Reading the interface of a minibinder against a DUF2199 protein

The binder covers a patch made of the target's C-terminal helix, a neighbouring loop and strand, and the start of the chain. The target is a DUF2199 domain-containing protein from Bacteroidota, possibly just one domain of it, and the binder has 65 residues. All structures and binding effects here come from calculation, not from experiment.

Target: MPLCFGNEYPAYYYAVPPDEREQRIEYGGSWCYVDEEHFFHRGRLTIPIIDYHEDLVFNVWTTISEDNFCLRMDLWEDPNRINQEPYFGWMQTDVPTYGKTISLKTIAIEQELGLIPEIKMIEENHPLTLDQENGITFEKATAIVNEIMKIQHGKS

Starting binder: GKSEEEIRLELIEKAAFYLKNLRGFTDEEVEEIKANKKDRAFAKGIFDKYGVSDLILDIFLLQLN

Structure prediction before any mutation:
């Protein structure tokens, strides 16, 4: 089960005034669009843990173009969607411990039916990109998880 | 500032809060895990019931031990 931080909605959702959200926003479990103009989808951002049998996984939101959003909807139940070229997008979630991650460049890679896309960071030289590319130690994963739990506790 | 033991206890408190308030563990389940902190299989049975990963399990047990 992935860690879910700041993941209920894309960052853009919160820019819409609360009393306008019902009128301007359509959403499901893993997708969202605003004003039929701005499109978003949920993905899994995986960071390998070099010395552990599981990876560190975040549930995140990224933008997606209207054309690619419609393609994803058309292919929603098509198992051949795994052959699609990756979908470009901009990060819409601040990933805890990685500083500012909203608006960083991403690609979303379709997975088998029933799974949200995998998110690969393509922003050069950003710590999140480097950690995803190189993997992290169990010790670093522990530090990240502890910080997330501290943040979650502070929200209570 | 804080001693290593104070930091450890705070991390345990925050992890227990996460498990109870965000993943649905009962107070009793968390206290039983603490009371049986060397029994990984016991804790894993409860973690699997709620679908919580081995990563979180092993971090929690690391803090307890």
């Amino acid at each position: 089960m992935p860690l879910c931080f700041g993941n209920e909605y894309p960052a853009y959702y919160y820019a819409v005034p609360p009393d306008e959200r019902e009128q301007r926003i359509e959403y499901g479990g893993s997708w969202c669009y605003v004003d039929e103009e701005h499109f978003f989808h949920r993905g899994r951002l995986t960071i390998p843990i070099i010395d552990y049998h599981e990876d560190l996984v975040f549930n995140v939101w990224t933008t997606i173009s209207e054309d690619n959003f419609c393609l994803r909807m058309d292919l929603w139940e098509d198992p051949n969607r795994i052959n699609q070229e990756p979908y470009f997008g901009w990060m819409q979630t601040d990933v805890p411990t990685y500083g500012k991650t909203i608006s960083l460049k991403t690609i979303a890679i379709e997975q088998e039916l029933g799974l949200i896309p995998e998110i690969k960071m393509i922003e050069e030289n950003h710590p999140l990109t480097l950690d995803q590319e190189n993997g992290i130690t169990f010790e670093k994963a522990t530090a990240i998880v502890n910080e997330i739990m501290k943040i979650q506790h502070g929200k209570s | 500032g804080k001693s290593e033991e104070e930091i450890r206890l705070e991390l345990i408190e925050k992890a227990a809060f996460y498990l109870k308030n965000l993943r649905g563990f009962t107070d009793e389940e968390v206290e039983e895990i603490k009371a049986n902190k060397k029994d990984r299989a016991f804790a894993k049975g409860i973690f699997d019931k709620y679908g919580v990963s081995d990563l979180i399990l092993d971090i929690f047990l690391l803090q307890l031990n």

At the outset, the binder's first helix lays L11, K14, A15, F17, Y18 and L22 mainly along the target's terminal stretch from N146 to S156. On its fourth helix, D54, L55 and D58 meet the target loop around Y52, while I56 and I59 rest against the target helix. Each variant is built on and compared with the current lead, initially this starting design.

Is the variant with L11A and F17I going to bind the target worse? Yes, it is predicted to. Alanine at 11 only grazes the target's N146, where leucine packed, and isoleucine at 17 keeps H153 but loses S156. Both side chains have less reach, though their separate costs are unclear here.

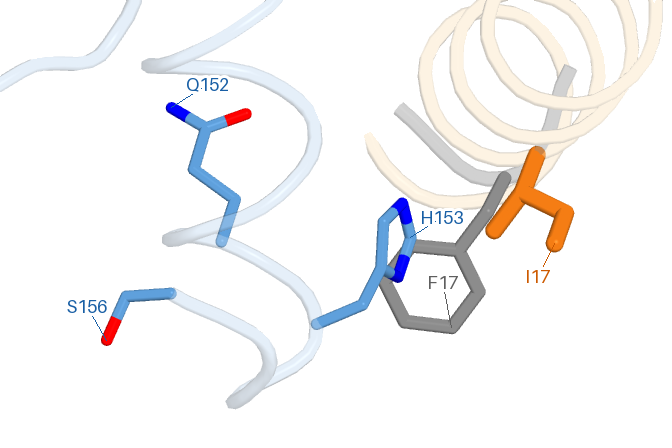
F17I beside target Q152, H153 and S156, with the old side chain in gray, the new one in orange and target residues in blue. Each close-up shows one of several predicted models, with close polar atoms joined by dashes; only those that persist from model to model count as bonds in the text.

Can you tell whether L22F affects how the binder binds? It seems to: predicted binding improves. Both residues lie against the target's Q152, and the binder's I56 gains contact with target L3. A flat ring may cover the glutamine better than a branched side chain does. L22F enters the current lead.

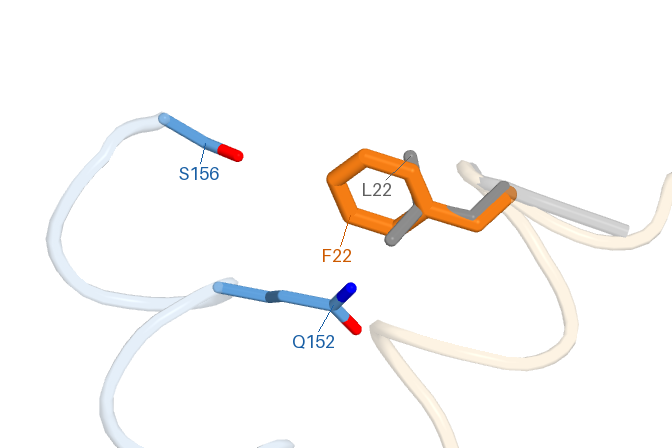
L22F near target Q152 and S156.

Would the G51L variant outcompete the current lead? No, it is expected to lose by a wide margin. Position 51 sits in a binder loop and only brushes the target's M1 with either residue, so contacts do not explain the drop. Glycine may allow a backbone turn that leucine resists.

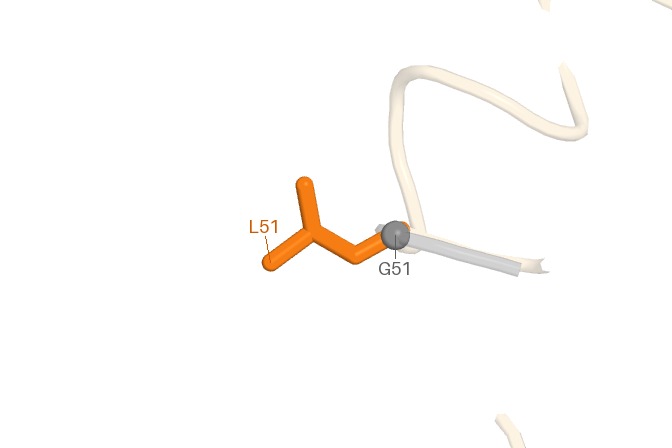
G51L, with no target residue close enough to draw.

Would L55S make the binder better? Probably not; the prediction is far worse. L55 nestles among the target's I49, Y52, L56 and F138, and its backbone hydrogen-bonds to Y52 and E54. With serine, the binder has no reliable placement on the target. A small polar group presumably suits this greasy pocket poorly.

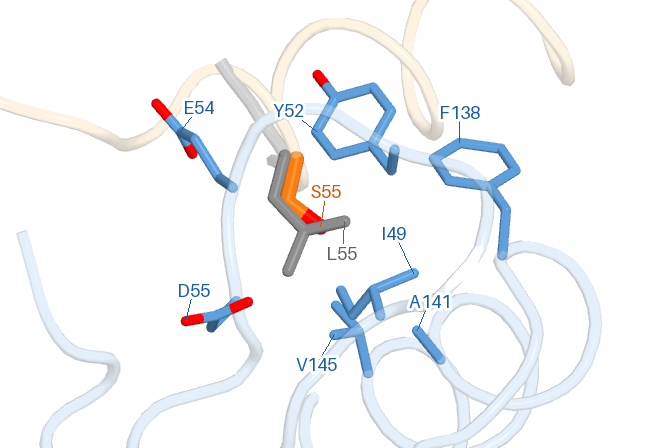
L55S laid onto the earlier pose, among target I49, Y52, E54, F138 and V145.

Suppose someone swapped in D54P. Would that be an upgrade for binding? No, a predicted downgrade. The binder's D54 hydrogen-bonds to the target's H53 and, through backbone links, to Y52 and E54. Proline keeps the Y52 bond, but the others go, as does the bond from the binder's L55 to target E54. Removing a negative charge near that glutamate apparently cannot repay these losses.

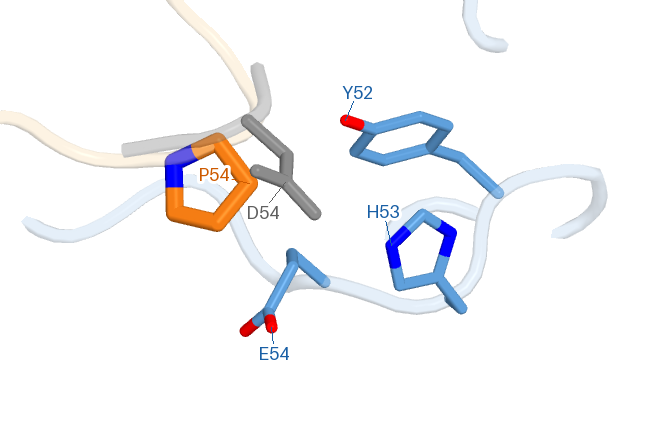
D54P against target Y52, H53 and E54.

Is the variant with G51N and Q63L worth synthesizing for tighter binding? No, it is predicted to bind worse. Asparagine at 51 now leans on the target's M1. At 63, glutamine lightly touches target T142 and N146, whereas leucine skims only N146 and cannot hydrogen-bond through its side chain. Either change could be responsible.

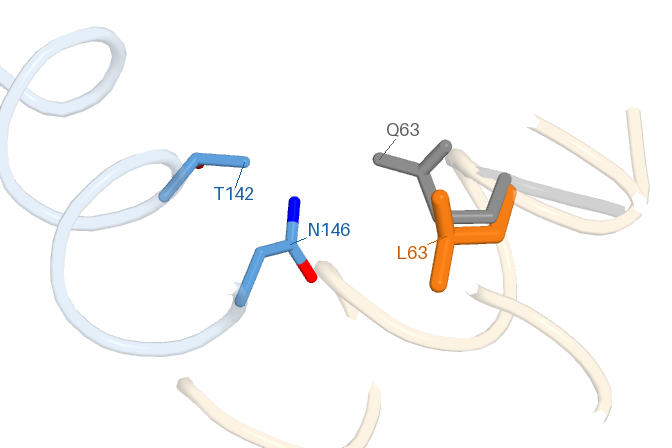
Q63L near target T142 and N146.

Is the variant with Y18W and G51N going to bind worse? No, about equally in the prediction. Tryptophan keeps tyrosine's contacts with target M149 and Q152, reaches L3 and hydrogen-bonds to Q152, while N51 has no lasting target contact. The two changes may each be neutral or may cancel out. The current lead stays as it is.

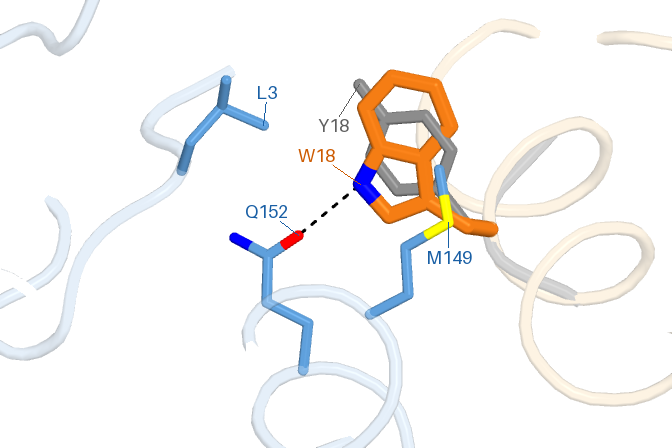
Y18W among target L3, M149 and Q152.

Does G51E affect how the binder binds? It seems to: predicted binding weakens. Like glycine, glutamate hardly meets the target's M1, so the cause may lie in the binder's own loop. Asparagine adopts glycine-like backbone angles more readily than glutamate or leucine, which could be why it was tolerated in one pairing.

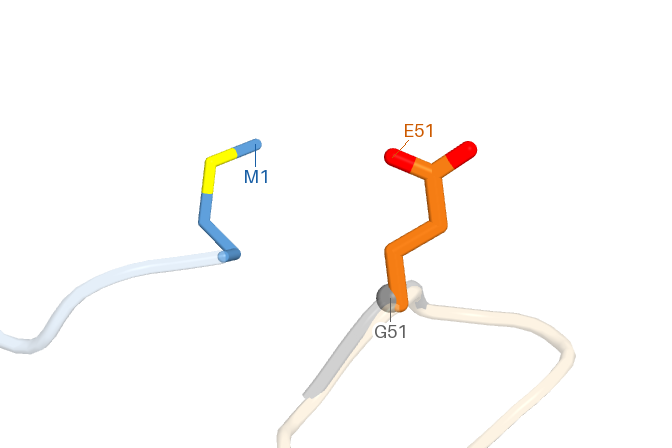
G51E near target M1.

Would the variant with D58K and I59T outcompete the current lead? No, it is predicted to lose heavily. In the lead, D58 packs against and hydrogen-bonds to the target's Y52, and I59 rests on T142 and V145. The variant docks differently: K58 meets target M73 and forms a salt bridge with D74, while T59 contacts W31, Y33 and F69, hydrogen-bonding to Y33. Reversing a charge and shrinking a hydrophobic side chain together seem to undo the original fit.

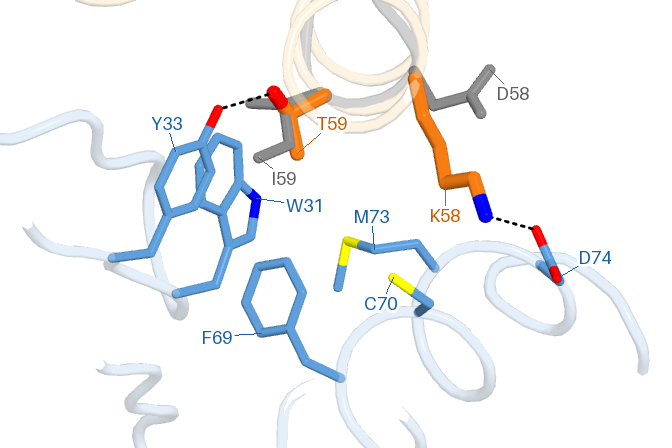
I59T and D58K, with the old binder laid onto the new pose, near target W31, Y33, F69, M73 and D74.

Would I59L make the binder better? Probably not; it looks worse in the prediction. Leucine keeps the target's T142 and V145 and adds N146 and M149, but the binder's L55 loses target L56 and picks up V145. The differently branched side chain may nudge L55 from its seat, so broader contact need not mean a better fit.

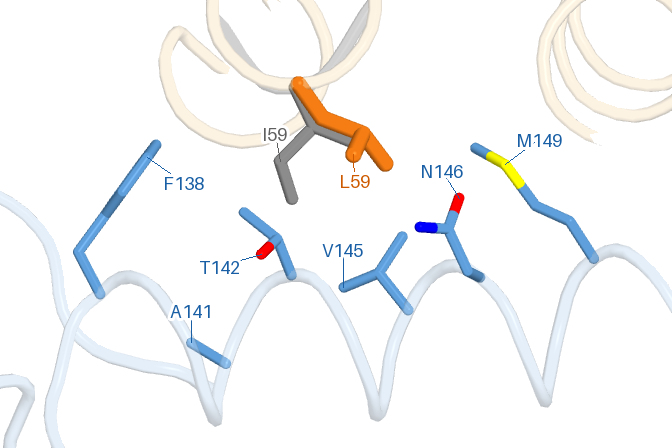
I59L along the target helix at T142, V145, N146 and M149.

Suppose someone swapped in F17N and Y18E. Would that be an upgrade? No, a large predicted downgrade. In the lead, F17 lies against the target's H153, and Y18 against M149 and Q152. With both rings replaced by polar groups, no dependable binding arrangement emerges. Lost aromatic packing is the likely cause, though neither change can be blamed alone.

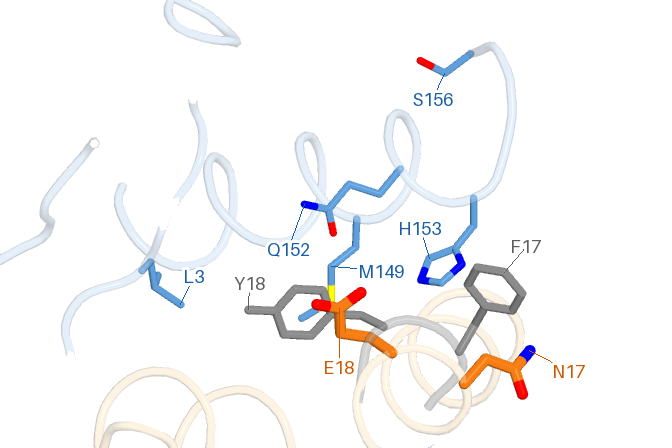
Y18E and F17N near target L3, M149, Q152, H153 and S156.

Is the L55Y variant worth synthesizing for tighter binding? No, it is expected to bind far worse. Leucine fits among target I49, Y52, L56 and F138, but the tyrosine variant finds no convincing pose. The long, rigid ring with its hydroxyl is probably more than the pocket can take.

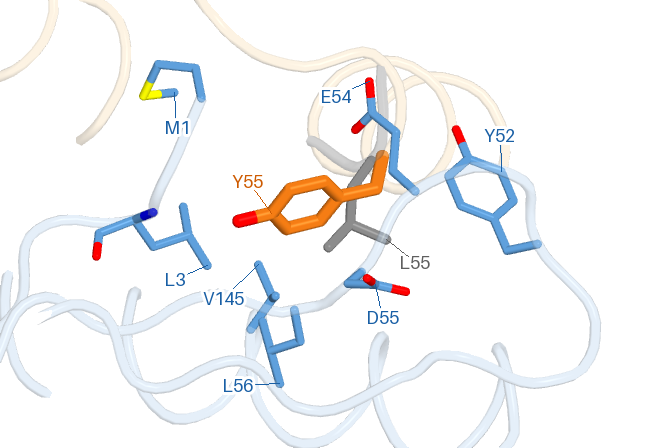
L55Y laid onto the earlier pose, near target L3, Y52, E54, L56 and V145.

Is the K14P variant going to bind worse? No, it is predicted to bind better. Proline keeps lysine's contacts with target K150 and H153 and adds M149, while the binder's I59 gains F138. Proline usually strains a helix, so this is surprising. A compact side chain may sit well here, and removing a positive charge beside K150 may help. K14P joins L22F in the current lead.

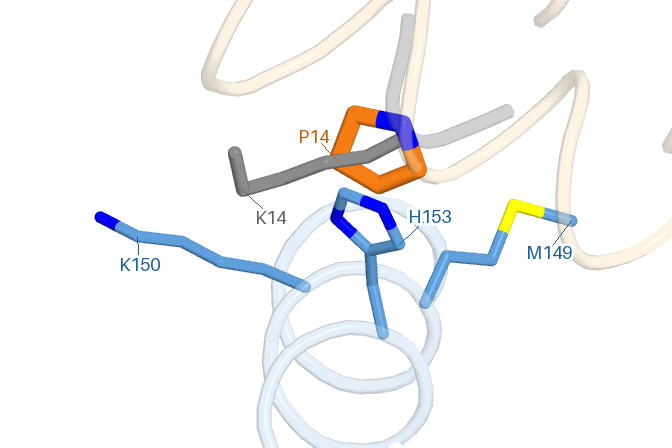
K14P against target M149, K150 and H153.

Does L62E affect how the binder binds? It doesn't appear to; predicted binding is about level. Either side chain only skirts the target's F138 and T142, suggesting a rim position where a charge can stay in water. The current lead keeps leucine.

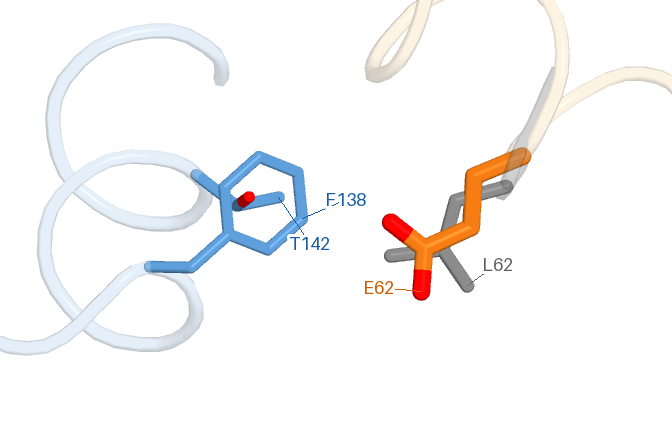
L62E near target F138 and T142.

Would the L55V variant outcompete the current lead? No, the prediction has it losing. Valine keeps its packing on target Y52 and the backbone bond to E54, but gives up I49, L56, F138 and the bond to Y52. The binder's I56 gains target F5 and V145, yet this evidently does not offset a side chain too short for the pocket.

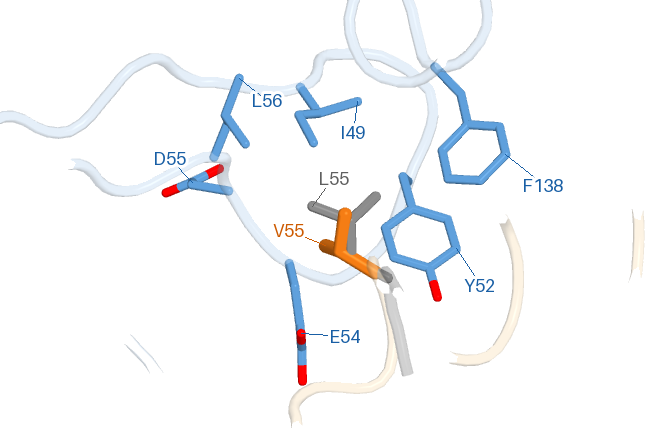
L55V among target I49, Y52, E54, L56 and F138.

Would F17I alone make the binder better? Probably not; it is predicted to be worse. As in the earlier pairing with L11A, isoleucine holds the target's H153 but lets go of S156. This change carries a cost by itself, perhaps because it fits the end of the target helix less well than a ring.

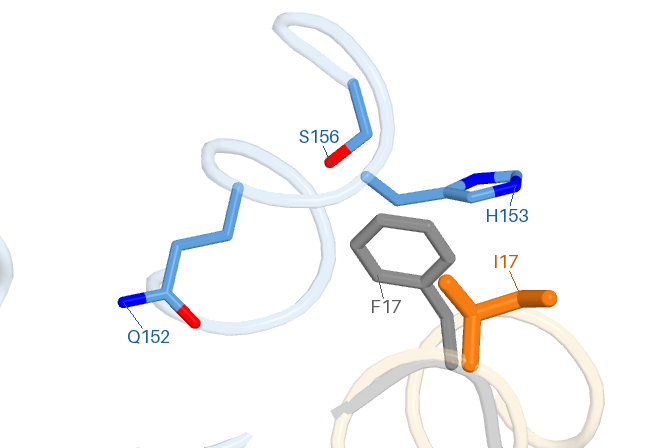
F17I near target Q152, H153 and S156.

Suppose someone swapped in L55A. Would that be an upgrade? No, a downgrade in predicted binding. Backbone bonds to target Y52 and E54 survive, as does packing on Y52, but I49, L56 and F138 are out of reach. Small nonpolar residues seem to preserve the pose while underfilling the pocket, a milder penalty than serine or tyrosine brings.

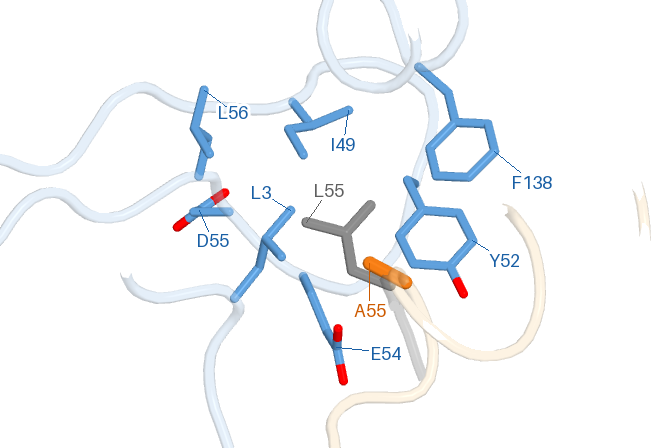
L55A among target I49, Y52, E54, L56 and F138.

Is the variant with P14H and F17T worth synthesizing for tighter binding? Probably not; predicted binding looks unchanged. Histidine covers target M149, K150 and H153 as proline does, and threonine keeps H153 while losing S156. One change may compensate for the other, but in this pairing neither proline nor the S156 contact is essential. Neither change is kept.

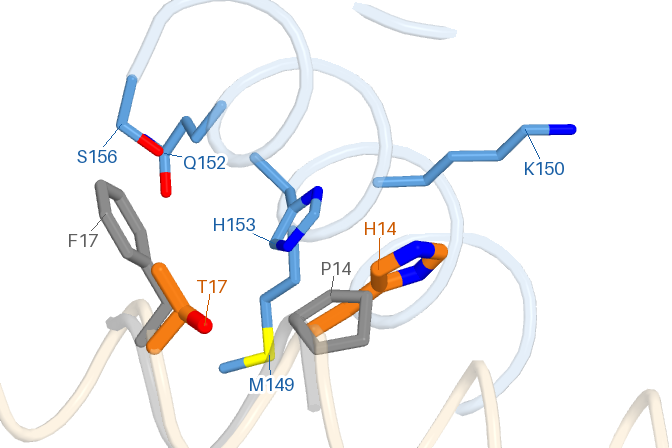
P14H and F17T along target M149, K150, Q152, H153 and S156.

Is the variant with A15M and N21E going to bind worse? No, better, by prediction. Alanine at 15 scarcely reaches the target's M149, whereas methionine packs against it, and the binder's I56 gives up that contact. Position 21 has no stable target contact before or after. Methionine against methionine is a plausible source of the gain, but E21 may contribute indirectly. Both changes are kept.

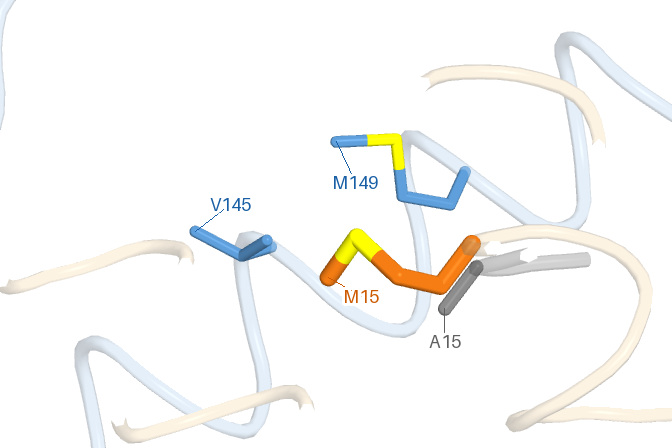
A15M near target V145 and M149.

This variant is the best overall, carrying K14P, A15M, N21E and L22F. It has a confidently modelled interface and is predicted to bind far better than the starting design.

Final binder: GKSEEEIRLELIEPMAFYLKEFRGFTDEEVEEIKANKKDRAFAKGIFDKYGVSDLILDIFLLQLN

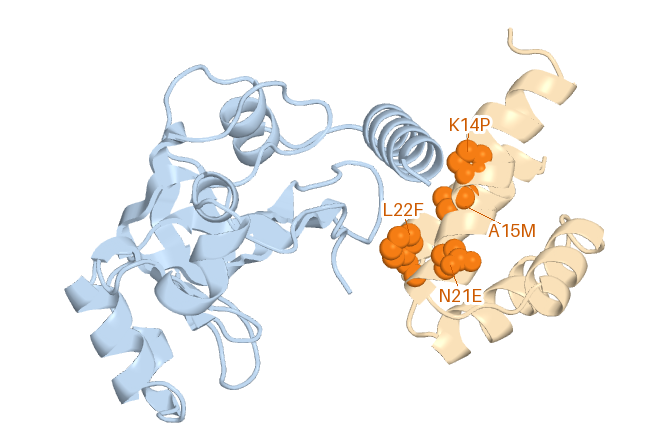
The final complex, with the target in pale blue, the binder in pale orange and side chains that differ from the start as orange spheres.

Against this target, the predictions favor leucine at binder position 55, filling the pocket of target I49, Y52, L56 and F138; the smaller, polar and aromatic replacements tried all fare worse. Around it they favor D54 and D58 hydrogen-bonding to the target's Y52 to E54 loop, isoleucine at 59 against T142 and V145, and glycine in the binder loop at 51.

On the binder's first helix, the predictions favor packing around target M149 to H153: proline over lysine at 14, methionine at 15 (tested only with E21), and aromatic rings at 17, 18 and 22. Position 62 tolerates a negative charge. They argue against proline at 54, leucine or glutamate at 51, leucine at 59, isoleucine at 17, making 17 and 18 polar together, and combining lysine at 58 with threonine at 59.